Designing a Minibinder Against a Hydrogenase Iron-Sulfur Subunit

The target is the hydrogenase iron-sulfur subunit from Candidatus Caldatribacterium, possibly one domain of it.

Target sequence: MKRCVPAAAYVQGSVRREPSRLRWCIVSLGIIGCERSGFPALCALGKEAPEIWDRIVAVFPVPCLGGVDEETILGILLRCDTLLLVGCPPASCRNEWGSVLAEKRVARVSRLLEEAEIPKRVLCVFANPNRLGELKARVVV

Starting binder: QELSAKEVAKERIKEFKSALEKAASSGRSGRYSKELIELAYEFFKKAVLNLAEKGKSPKKIDRVYKRFLRIFI

Co-folded model of the target and the binder:
């Protein structure tokens, strides 16, 4: 079975592996996607707009965003400029506590980044394969 | 006499490293691997030294320190 995310997006063996300077490529992007919705949405977007893989340095499919703690977010942010947590759209959620927890953690990390004046960002977005608008807006820029 | 932002930053870096090492030795969770300690230390060190370089107040450095403690300790 073919992977929906190319191997280069996991290993980072292409253009950004050896940057000629400290340009973190302001477009350097990591993605955590829940396996129910966000990860499939990323796969669907990648088929529609394959150029997004040039920007994405890491993809982490997870069973639920509620299992992603602040330490993991900060650890990934050492390797990228922006981290997107992609979860189930609220209108189609069964009041998923995982999405609520993820938003709270993202807000706490975002506030730390702002107060520390670190030029990195972490955001929550919501998507599924049939609802790509917000995800596309953040990824395709 | 009040300490400068750079002096406060250096002091908090030492304190944060000590707090991380103490938390790791207590073994309360499996999160305190050697790799996690180095990650947290480097991130914090870069953050507060950057604030001091930009001339931010010692009070702001202390607020950032408290946020890092809450996340990692």
């Amino acid at each position: 079975m073919k992977r929906c995310v190319p191997a280069a997006a996991y290993v980072q063996g292409s253009v950004r592996r050896e940057p000629s300077r400290l340009r973190w490529c302001i477009v350097s992007l990591g993605i955590i996607g829940c396996e129910r919705s966000g990860f499939p949405a990323l796969c669907a977007l990648g088929k529609e707009a394959p150029e997004i893989w040039d920007r994405i340095v890491a993809v982490f499919p997870v069973p639920c965003l509620g299992g992603v703690d602040e330490e993991t977010i900060l650890g990934i942010l050492l390797r990228c400029d922006t981290l997107l947590l992609v979860g189930c759209p609220p209108a189609s959620c069964r009041n998923e506590w995982g999405s609520v927890l993820a938003e709270k953690r993202v807000a706490r990390v975002s506030r730390l980044l702002e107060e520390a004046e670190i030029p990195k960002r972490v955001l929550c977005v919501f998507a599924n394969p049939n609802r790509l608008g917000e995800l596309k807006a953040r990824v395709v820029v | 006499q009040e300490l400068s932002a750079k002096e406060v930053a250096k002091e908090r870096i030492k304190e944060f490293k000590s707090a991380l090492e103490k938390a790791a030795s207590s073994g309360r969770s499996g999160r305190y691997s050697k790799e996690l300690i180095e990650l947290a230390y480097e991130f914090f060190k870069k953050a507060v030294l950057n604030l001091a370089e930009k001339g931010k107040s010692p009070k702001k450095i202390d607020r950032v320190y408290k946020r890092f403690l809450r996340i990692f300790i």

All structures and effects below were computed by a structure prediction model, not measured, and real binding may differ.

1. The starting design was the first current lead. Two replacements were made together, L51→F in the binder's helix 2 and F72→W in its helix 3. L51 had lain against the target's A116 and E117, and F72 against the target's E71 and L74. With both in place, binding to the target was predicted to be far weaker than for the current lead, which was kept. The model placed neither new side chain with confidence. Both are bulkier than the originals, so crowding is a plausible reason, but the pair cannot say which one mattered.

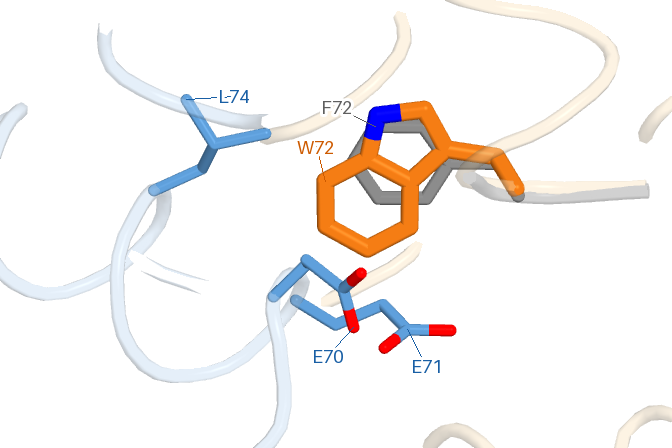
F72→W laid onto the earlier design's pose, with the old side chain in gray, the new one in orange and the target's E70, E71 and L74 in blue. Dashes in these pictures mark polar contacts in a single prediction; some don't hold up in repeat predictions, and the text doesn't count them.

2. This variant combined L36→T and L51→A, both in helix 2 of the binder. L36 had rested on the target's E71, and L51 on the target's A116 and E117. Relative to the current lead, the pair seemed to disfavor complex formation in the model, by a plain margin, and the lead stayed as it was. Neither new residue had a reliable position. Both replacements give up greasy surface, which may have weakened the packing, though their separate shares are unknown.

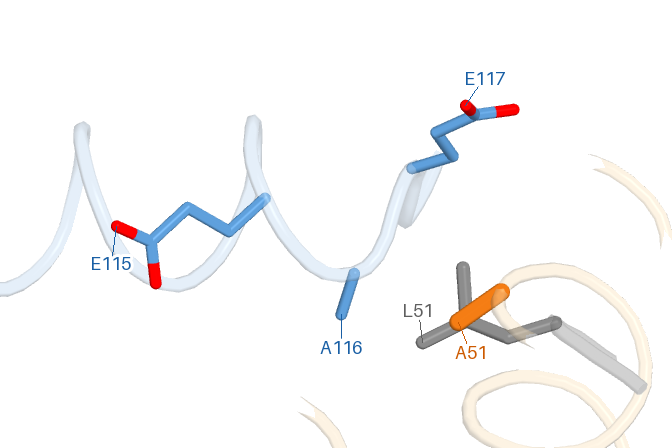
L51→A beside the target's E115, A116 and E117.

3. Here K56→L, in the loop between helices 2 and 3, was joined by R63→W in helix 3. K56 had formed a salt bridge with the target's E117 and also lain against it, while R63 had formed a salt bridge with the target's E115. The double change was predicted to hurt binding, and it was not carried forward. The model settled on no clear placement for L56 or W63. Each replacement removes a positive charge that had faced an acidic target residue, a likely reason for the loss.

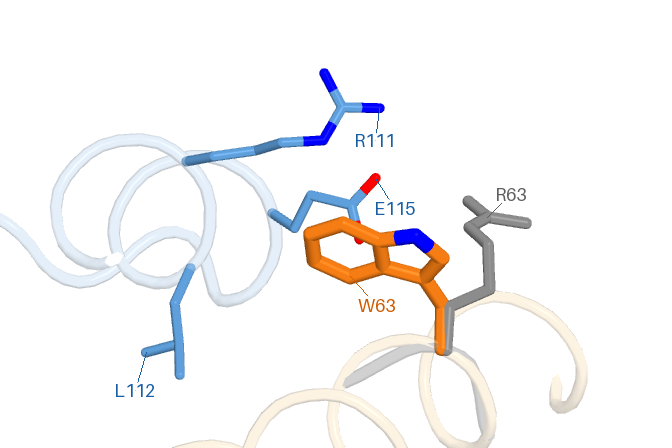
R63→W laid onto the earlier design's pose, near the target's R111, L112 and E115.

4. K56→R was paired with F72→A. The lysine was the one that bridged to the target's E117, and the phenylalanine packed on the target's E71 and L74. Under this variant, interaction with the target was predicted to be essentially unaffected, and the starting design remained the current lead. R56 kept both the salt bridge and the packing on E117, as expected from an equal charge. A72 made only slight contact with E71, while the binder's neighboring I71 left E71 and L74 and moved onto the target's L112. That shift may have offset the lost ring.

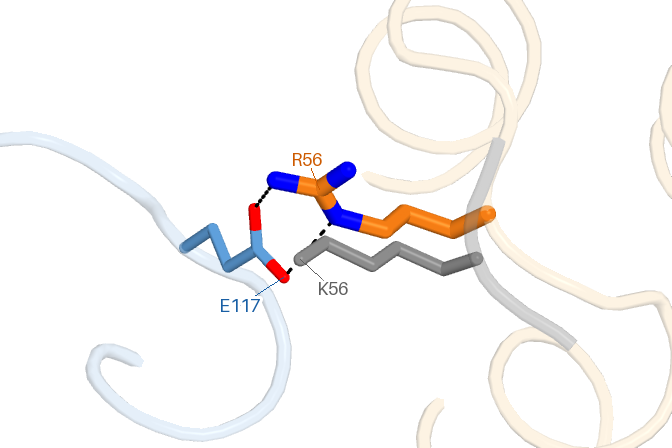
K56→R beside the target's E117.

5. L51→F was tried alone, on the helix 2 leucine that covered the target's A116 and E117. With this replacement in place, predicted binding was weaker than for the current lead, which was retained. F51 had no dependable position in the model. Since the change stood alone, the loss belongs to it, and the likeliest reason is that the larger ring fits poorly where leucine had fitted.

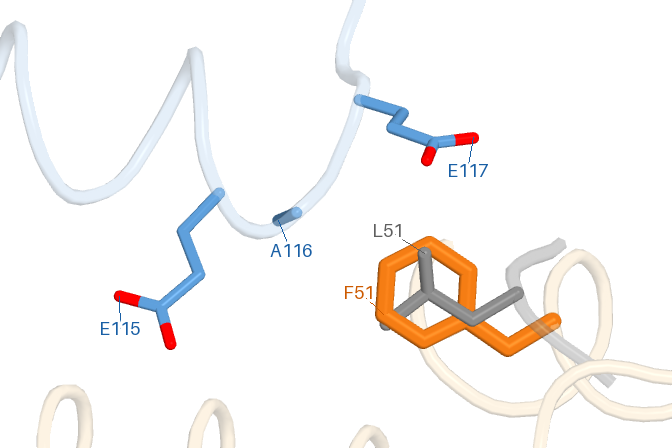
L51→F beside the target's E115, A116 and E117.

6. F43→K in helix 2 came together with R67→K in helix 3. F43 had reached a greasy cluster on the target, L74, L77, L78, L113 and I118. R67 had lain on the target's L112 and E115, with a salt bridge to E115, despite having the target's R111 close by with the same charge. Relative to the current lead, the pair seemed to disfavor complex formation strongly in the model, and it was dropped. Neither lysine was placed with confidence. A charged side chain at 43 would sit badly among those greasy residues, though the test does not separate the two edits.

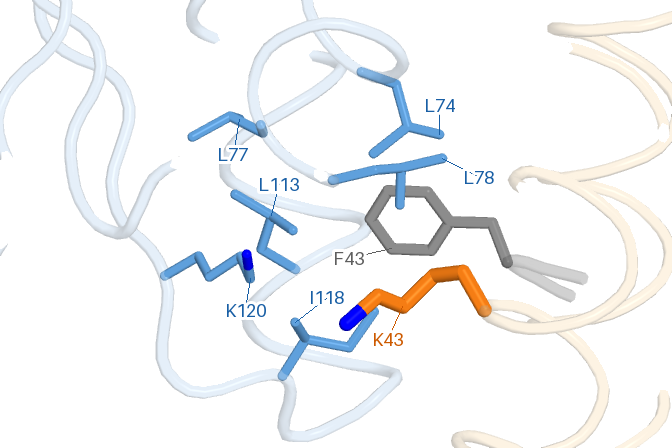
F43→K near the target's L74, L77, L78, L113, I118 and K120.

7. A40→F replaced a small helix 2 residue that had made no lasting contact with the target. The change was predicted to help binding by a large margin, and this variant became the current lead. F40 packed on the target's L74, G75 and L78, and the whole pose shifted. The binder's Y32 now lay against E71, while F43 lost L74 and R67 lost its packing on E115. The binder's R70 also came near the target's R108, a pairing of like charges. A likely reason for the gain is the large greasy surface that the aromatic ring adds.

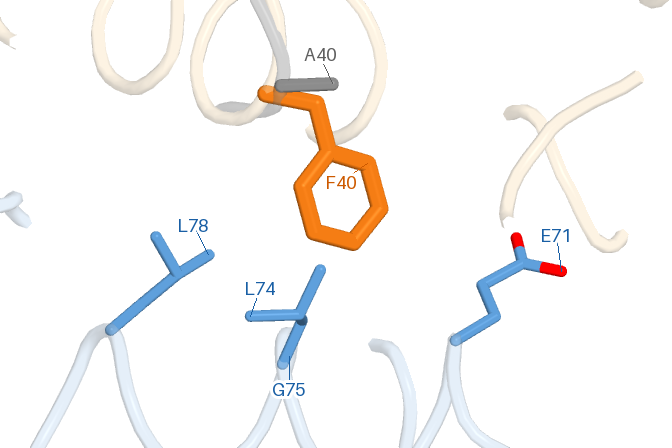
A40→F in the new pose, with the old binder laid onto it and the target's E71, L74, G75 and L78 shown.

8. R67→Y changed the helix 3 arginine, which in the new lead lay on the target's R111 and L112. Under this variant, interaction with the target was predicted to be disfavored, and the lead did not change. Y67 still covered R111 and L112 and added E115, and the binder's K60 gained a salt bridge and a backbone hydrogen bond at E115. Against that, F40 lost its packing on L74, which may be part of the cost. The contacts at position 67 itself do not explain the result.

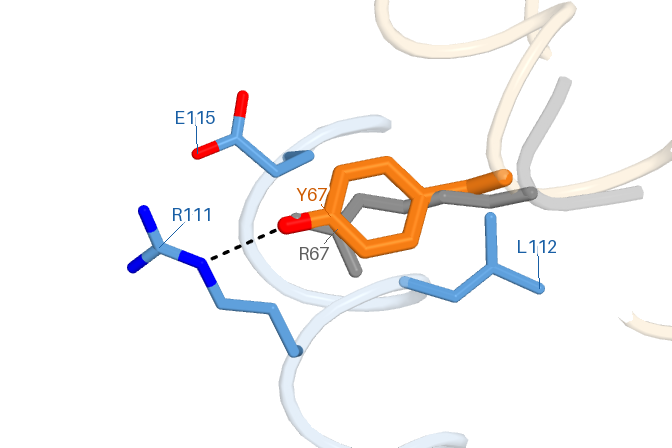
R67→Y near the target's R111, L112 and E115.

9. A47→L enlarged a helix 2 alanine that rested on the target's I118. With this replacement in place, predicted binding was far weaker than for the current lead, and the alanine was kept. The model gave L47 no trustworthy position. There was probably too little room for a larger side chain so close to the target.

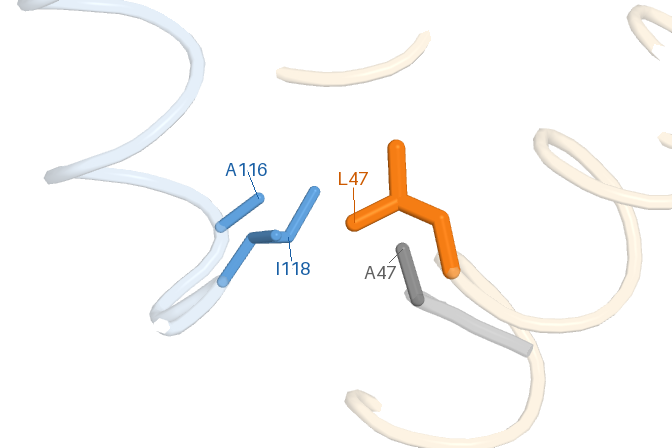
A47→L near the target's A116 and I118.

10. R31→E, in the loop before helix 2, was combined with R67→Y. R31 had formed salt bridges with the target's D69 and E71, and R67 had lain on the target's R111 and L112. Relative to the current lead, the pair seemed to disfavor complex formation by a large margin in the model, so the lead stood. E31 kept no lasting contact, while Y67 packed on L112 and E115. R67→Y alone had cost less, which suggests that R31→E added harm, probably because it set a negative charge facing acidic residues.

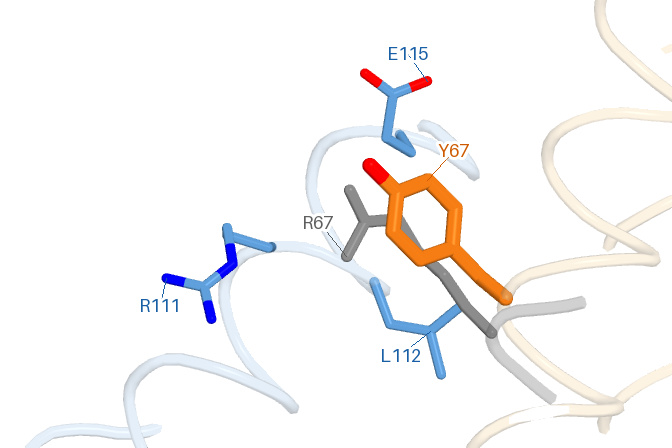
R67→Y, as part of the double variant, near the target's R111, L112 and E115.

11. K60→R and F72→Y were made together in helix 3. K60 had lain on the target's E115 and bridged to its E117, and F72 had packed on the target's E71 and L74. The double change was predicted to hurt binding, and neither replacement was adopted. R60 kept the salt bridge, packed on E117 and formed a hydrogen bond to the backbone of E115, while Y72 held both of the old ring's contacts. Elsewhere, F40 lost L74. The local contacts look sound, so they do not account for the loss.

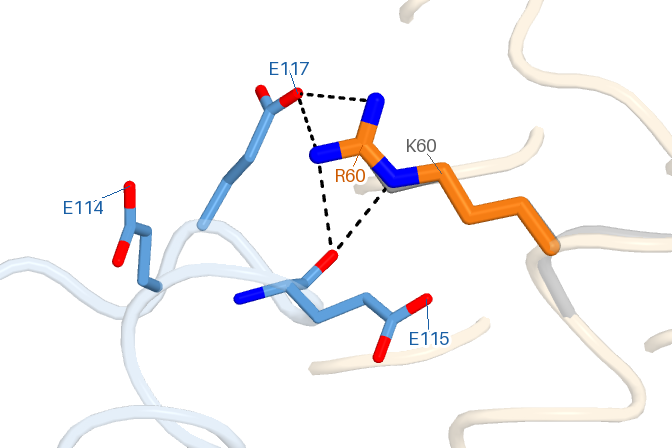
K60→R in the new pose, with the old binder laid onto it and the target's E114, E115 and E117 shown.

12. K46→V altered a helix 2 lysine that had no lasting contact with the target. Under this variant, interaction with the target was predicted to be disfavored, and K46 was kept. V46 packed on the target's W24, and the binder's F43 gained L74 but lost K120. A new greasy contact would normally be welcome, so the contacts do not explain the result. The loss of the lysine's charge may have played a part.

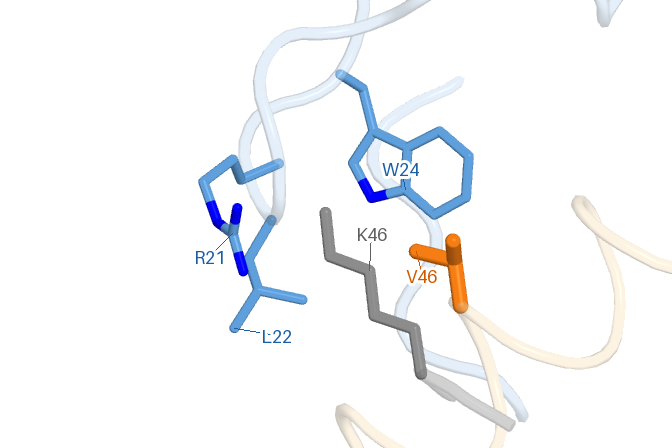
K46→V near the target's R21, L22 and W24.

13. K60→R was tried alone, on the helix 3 lysine that packed on the target's E115 and bridged to its E117. With it in place, binding to the target was predicted to be stronger than for the current lead, and the variant took over that role. R60 kept both interactions, added packing on E117 and gained a hydrogen bond to the backbone of E115. Arginine keeps the charge and can form more hydrogen bonds, which plausibly explains the gain. It also points to F72→Y as the likely source of the loss in variant 11.

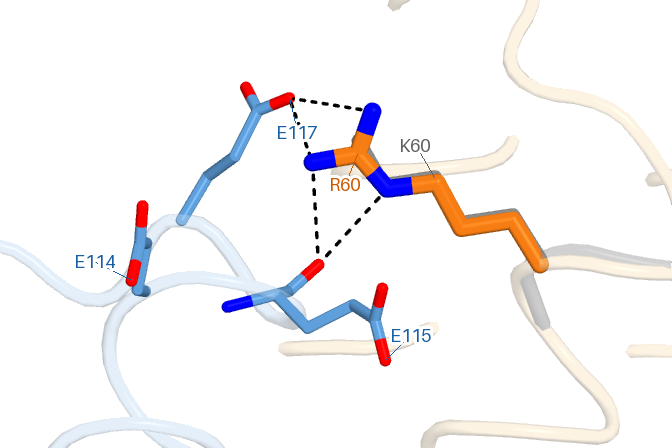
K60→R in the new pose, with the old binder laid onto it and the target's E114, E115 and E117 shown.

14. F68→D replaced a helix 3 phenylalanine that packed on the target's L112. Relative to the current lead, it seemed to disfavor complex formation strongly in the model, and it was not kept. D68 found no convincing position. A small, negatively charged side chain cannot replace a greasy ring against leucine, which probably accounts for the drop.

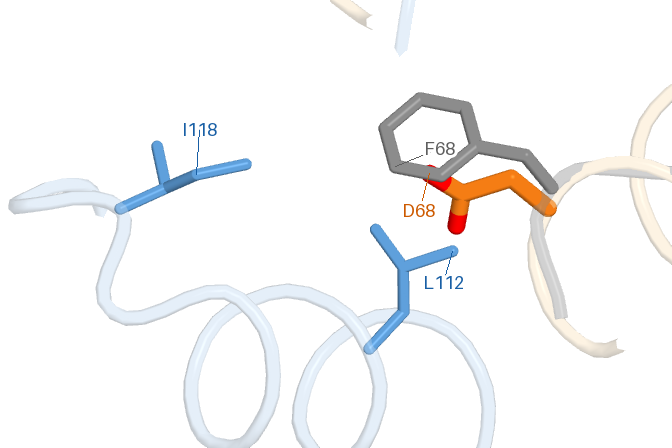
F68→D laid onto the earlier design's pose, near the target's L112 and I118.

15. F40→P returned to the helix 2 position whose ring covered the target's L74, G75 and L78. The change was predicted to hurt binding severely, and F40 stayed. P40 did little more than graze E71, and the binder's Y32 lost its hydrogen bond to that same residue. Proline gives up the aromatic surface and also tends to disrupt helices, so a loss here is unsurprising.

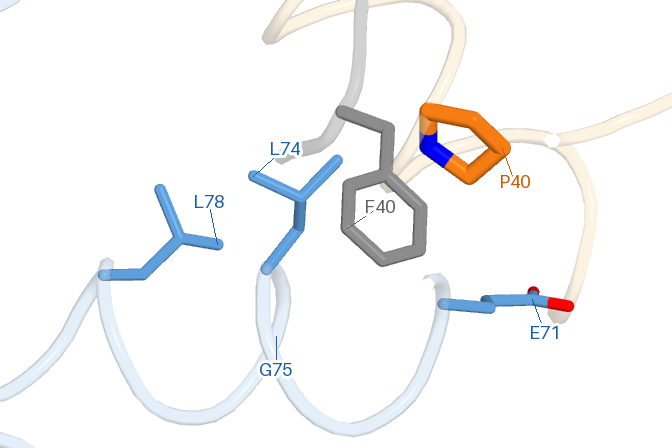
F40→P near the target's E71, L74, G75 and L78.

16. K46→F put an aromatic ring at the helix 2 lysine that had no lasting target contact. Under this variant, interaction with the target was predicted to be strongly disfavored, and the lead was unchanged. F46 brushed the target's I118 only lightly, although F40 gained E71 and F43 gained L74. As with valine, the loss of the lysine's charge may matter, but the contacts do not settle it.

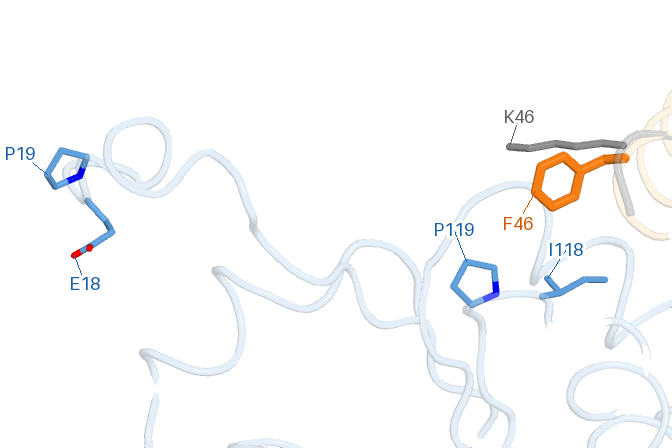
K46→F near the target's E18, P19, I118 and P119.

17. L39→E and E42→L were made together in helix 2. L39 had packed on the target's L78, while E42 had no lasting contact. With both in place, binding to the target was predicted to be stronger than for the current lead, and the pair was carried forward. E39 still lay on L78 and added a salt bridge with the target's R79. L42 remained without a lasting contact, and the binder's F68 gained L74. The new pairing of opposite charges is a plausible reason, though the two edits were never separated.

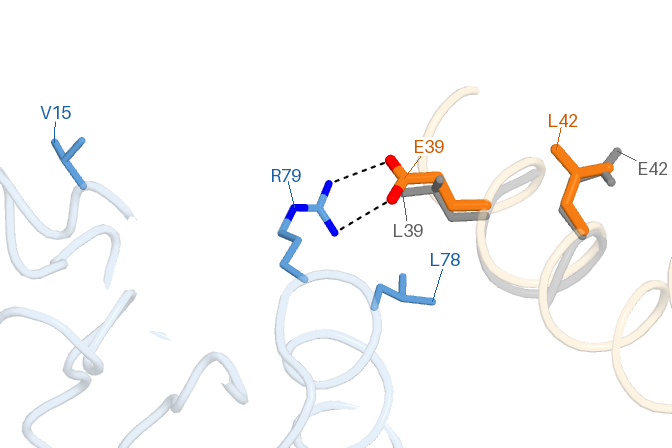
L39→E and E42→L near the target's V15, L78 and R79.

18. K66→R was a like-for-like change of charge in helix 3, at a lysine with no lasting target contact. Relative to the current lead, it seemed to leave complex formation unaffected in the model, and it was not adopted. R66 made no lasting contact either, which fits the flat result.

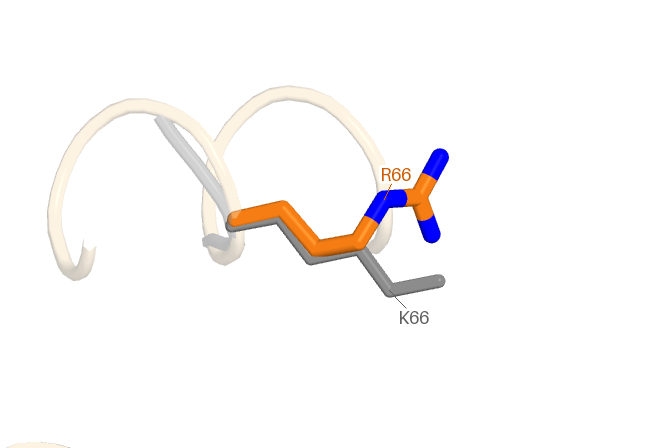
K66→R, with no target residue close enough to be drawn.

19. R31→S in the loop was joined by K54→R in helix 2. R31 had bridged to the target's E71, and K54 to the target's E117. The pair was predicted to be neutral for binding, and the lead was left as it stood. S31 made no lasting contact, while R54 kept the salt bridge with E117. The bridge from R31 may therefore contribute little, unless R54 made up for its loss.

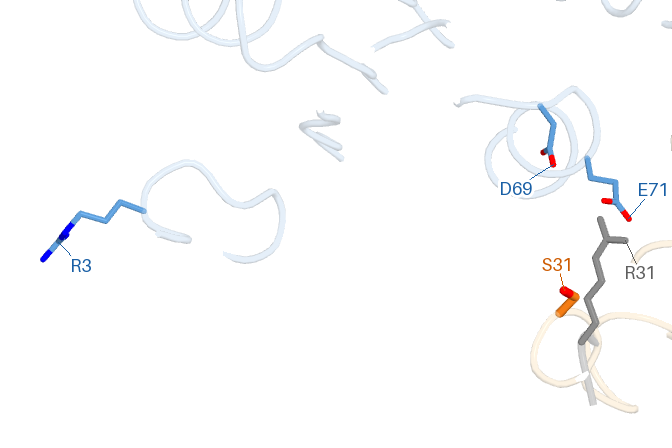
R31→S near the target's R3, D69 and E71.

The overall best was the lead from variant 17, which carries A40→F, K60→R, L39→E and E42→L. It was predicted to bind far better than the starting design, with a confident modelled interface.

Final design: QELSAKEVAKERIKEFKSALEKAASSGRSGRYSKELIEEFYLFFKKAVLNLAEKGKSPKRIDRVYKRFLRIFI

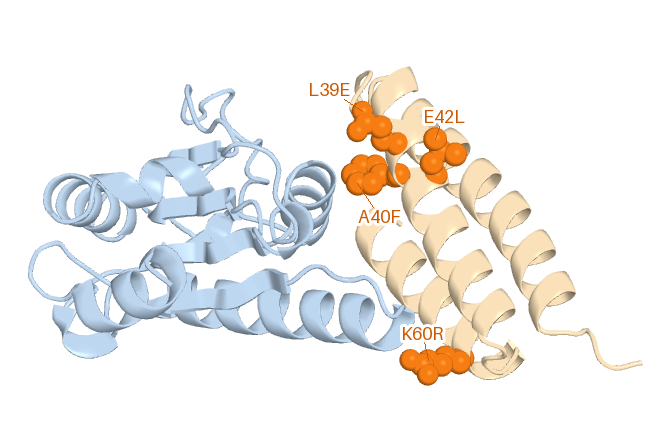
The whole final complex, with the target in pale blue, the binder in pale orange and the side chains that differ from the start as orange spheres.

What this target wants from a binder

The predictions favor a greasy core flanked by well-placed charge. The core is the target's L74, L78, L112 and I118. Position 40 wants a large aromatic ring: phenylalanine was predicted to be far better than alanine, and proline far worse than phenylalanine. Position 68 also favors phenylalanine over aspartate. Position 43 probably needs its ring too, though its lysine replacement was tested only alongside a change at 67. Leucine suits position 51, where phenylalanine alone was predicted to be worse and alanine did poorly in a pair. Position 47 favors a small residue.

Around the core, the target's E115 and E117 favor positive charge. Arginine was predicted to be better than lysine at 60, while at 56 and 54 the same swap seemed harmless, each time within a pair. R63 is best kept, on the weaker evidence of one double change, and R67 was predicted to be better than tyrosine. Near the target's R79, a glutamate at 39 looks useful, with the caution that it arrived together with E42→L.

The predictions advise against a negative charge at 31, which faces the target's acidic D69 and E71, and against greasy residues at 46, even when they find something to touch. Position 72 is less clear. Tyrosine there probably hurt, yet alanine passed without loss in an earlier pair, before F40 was present.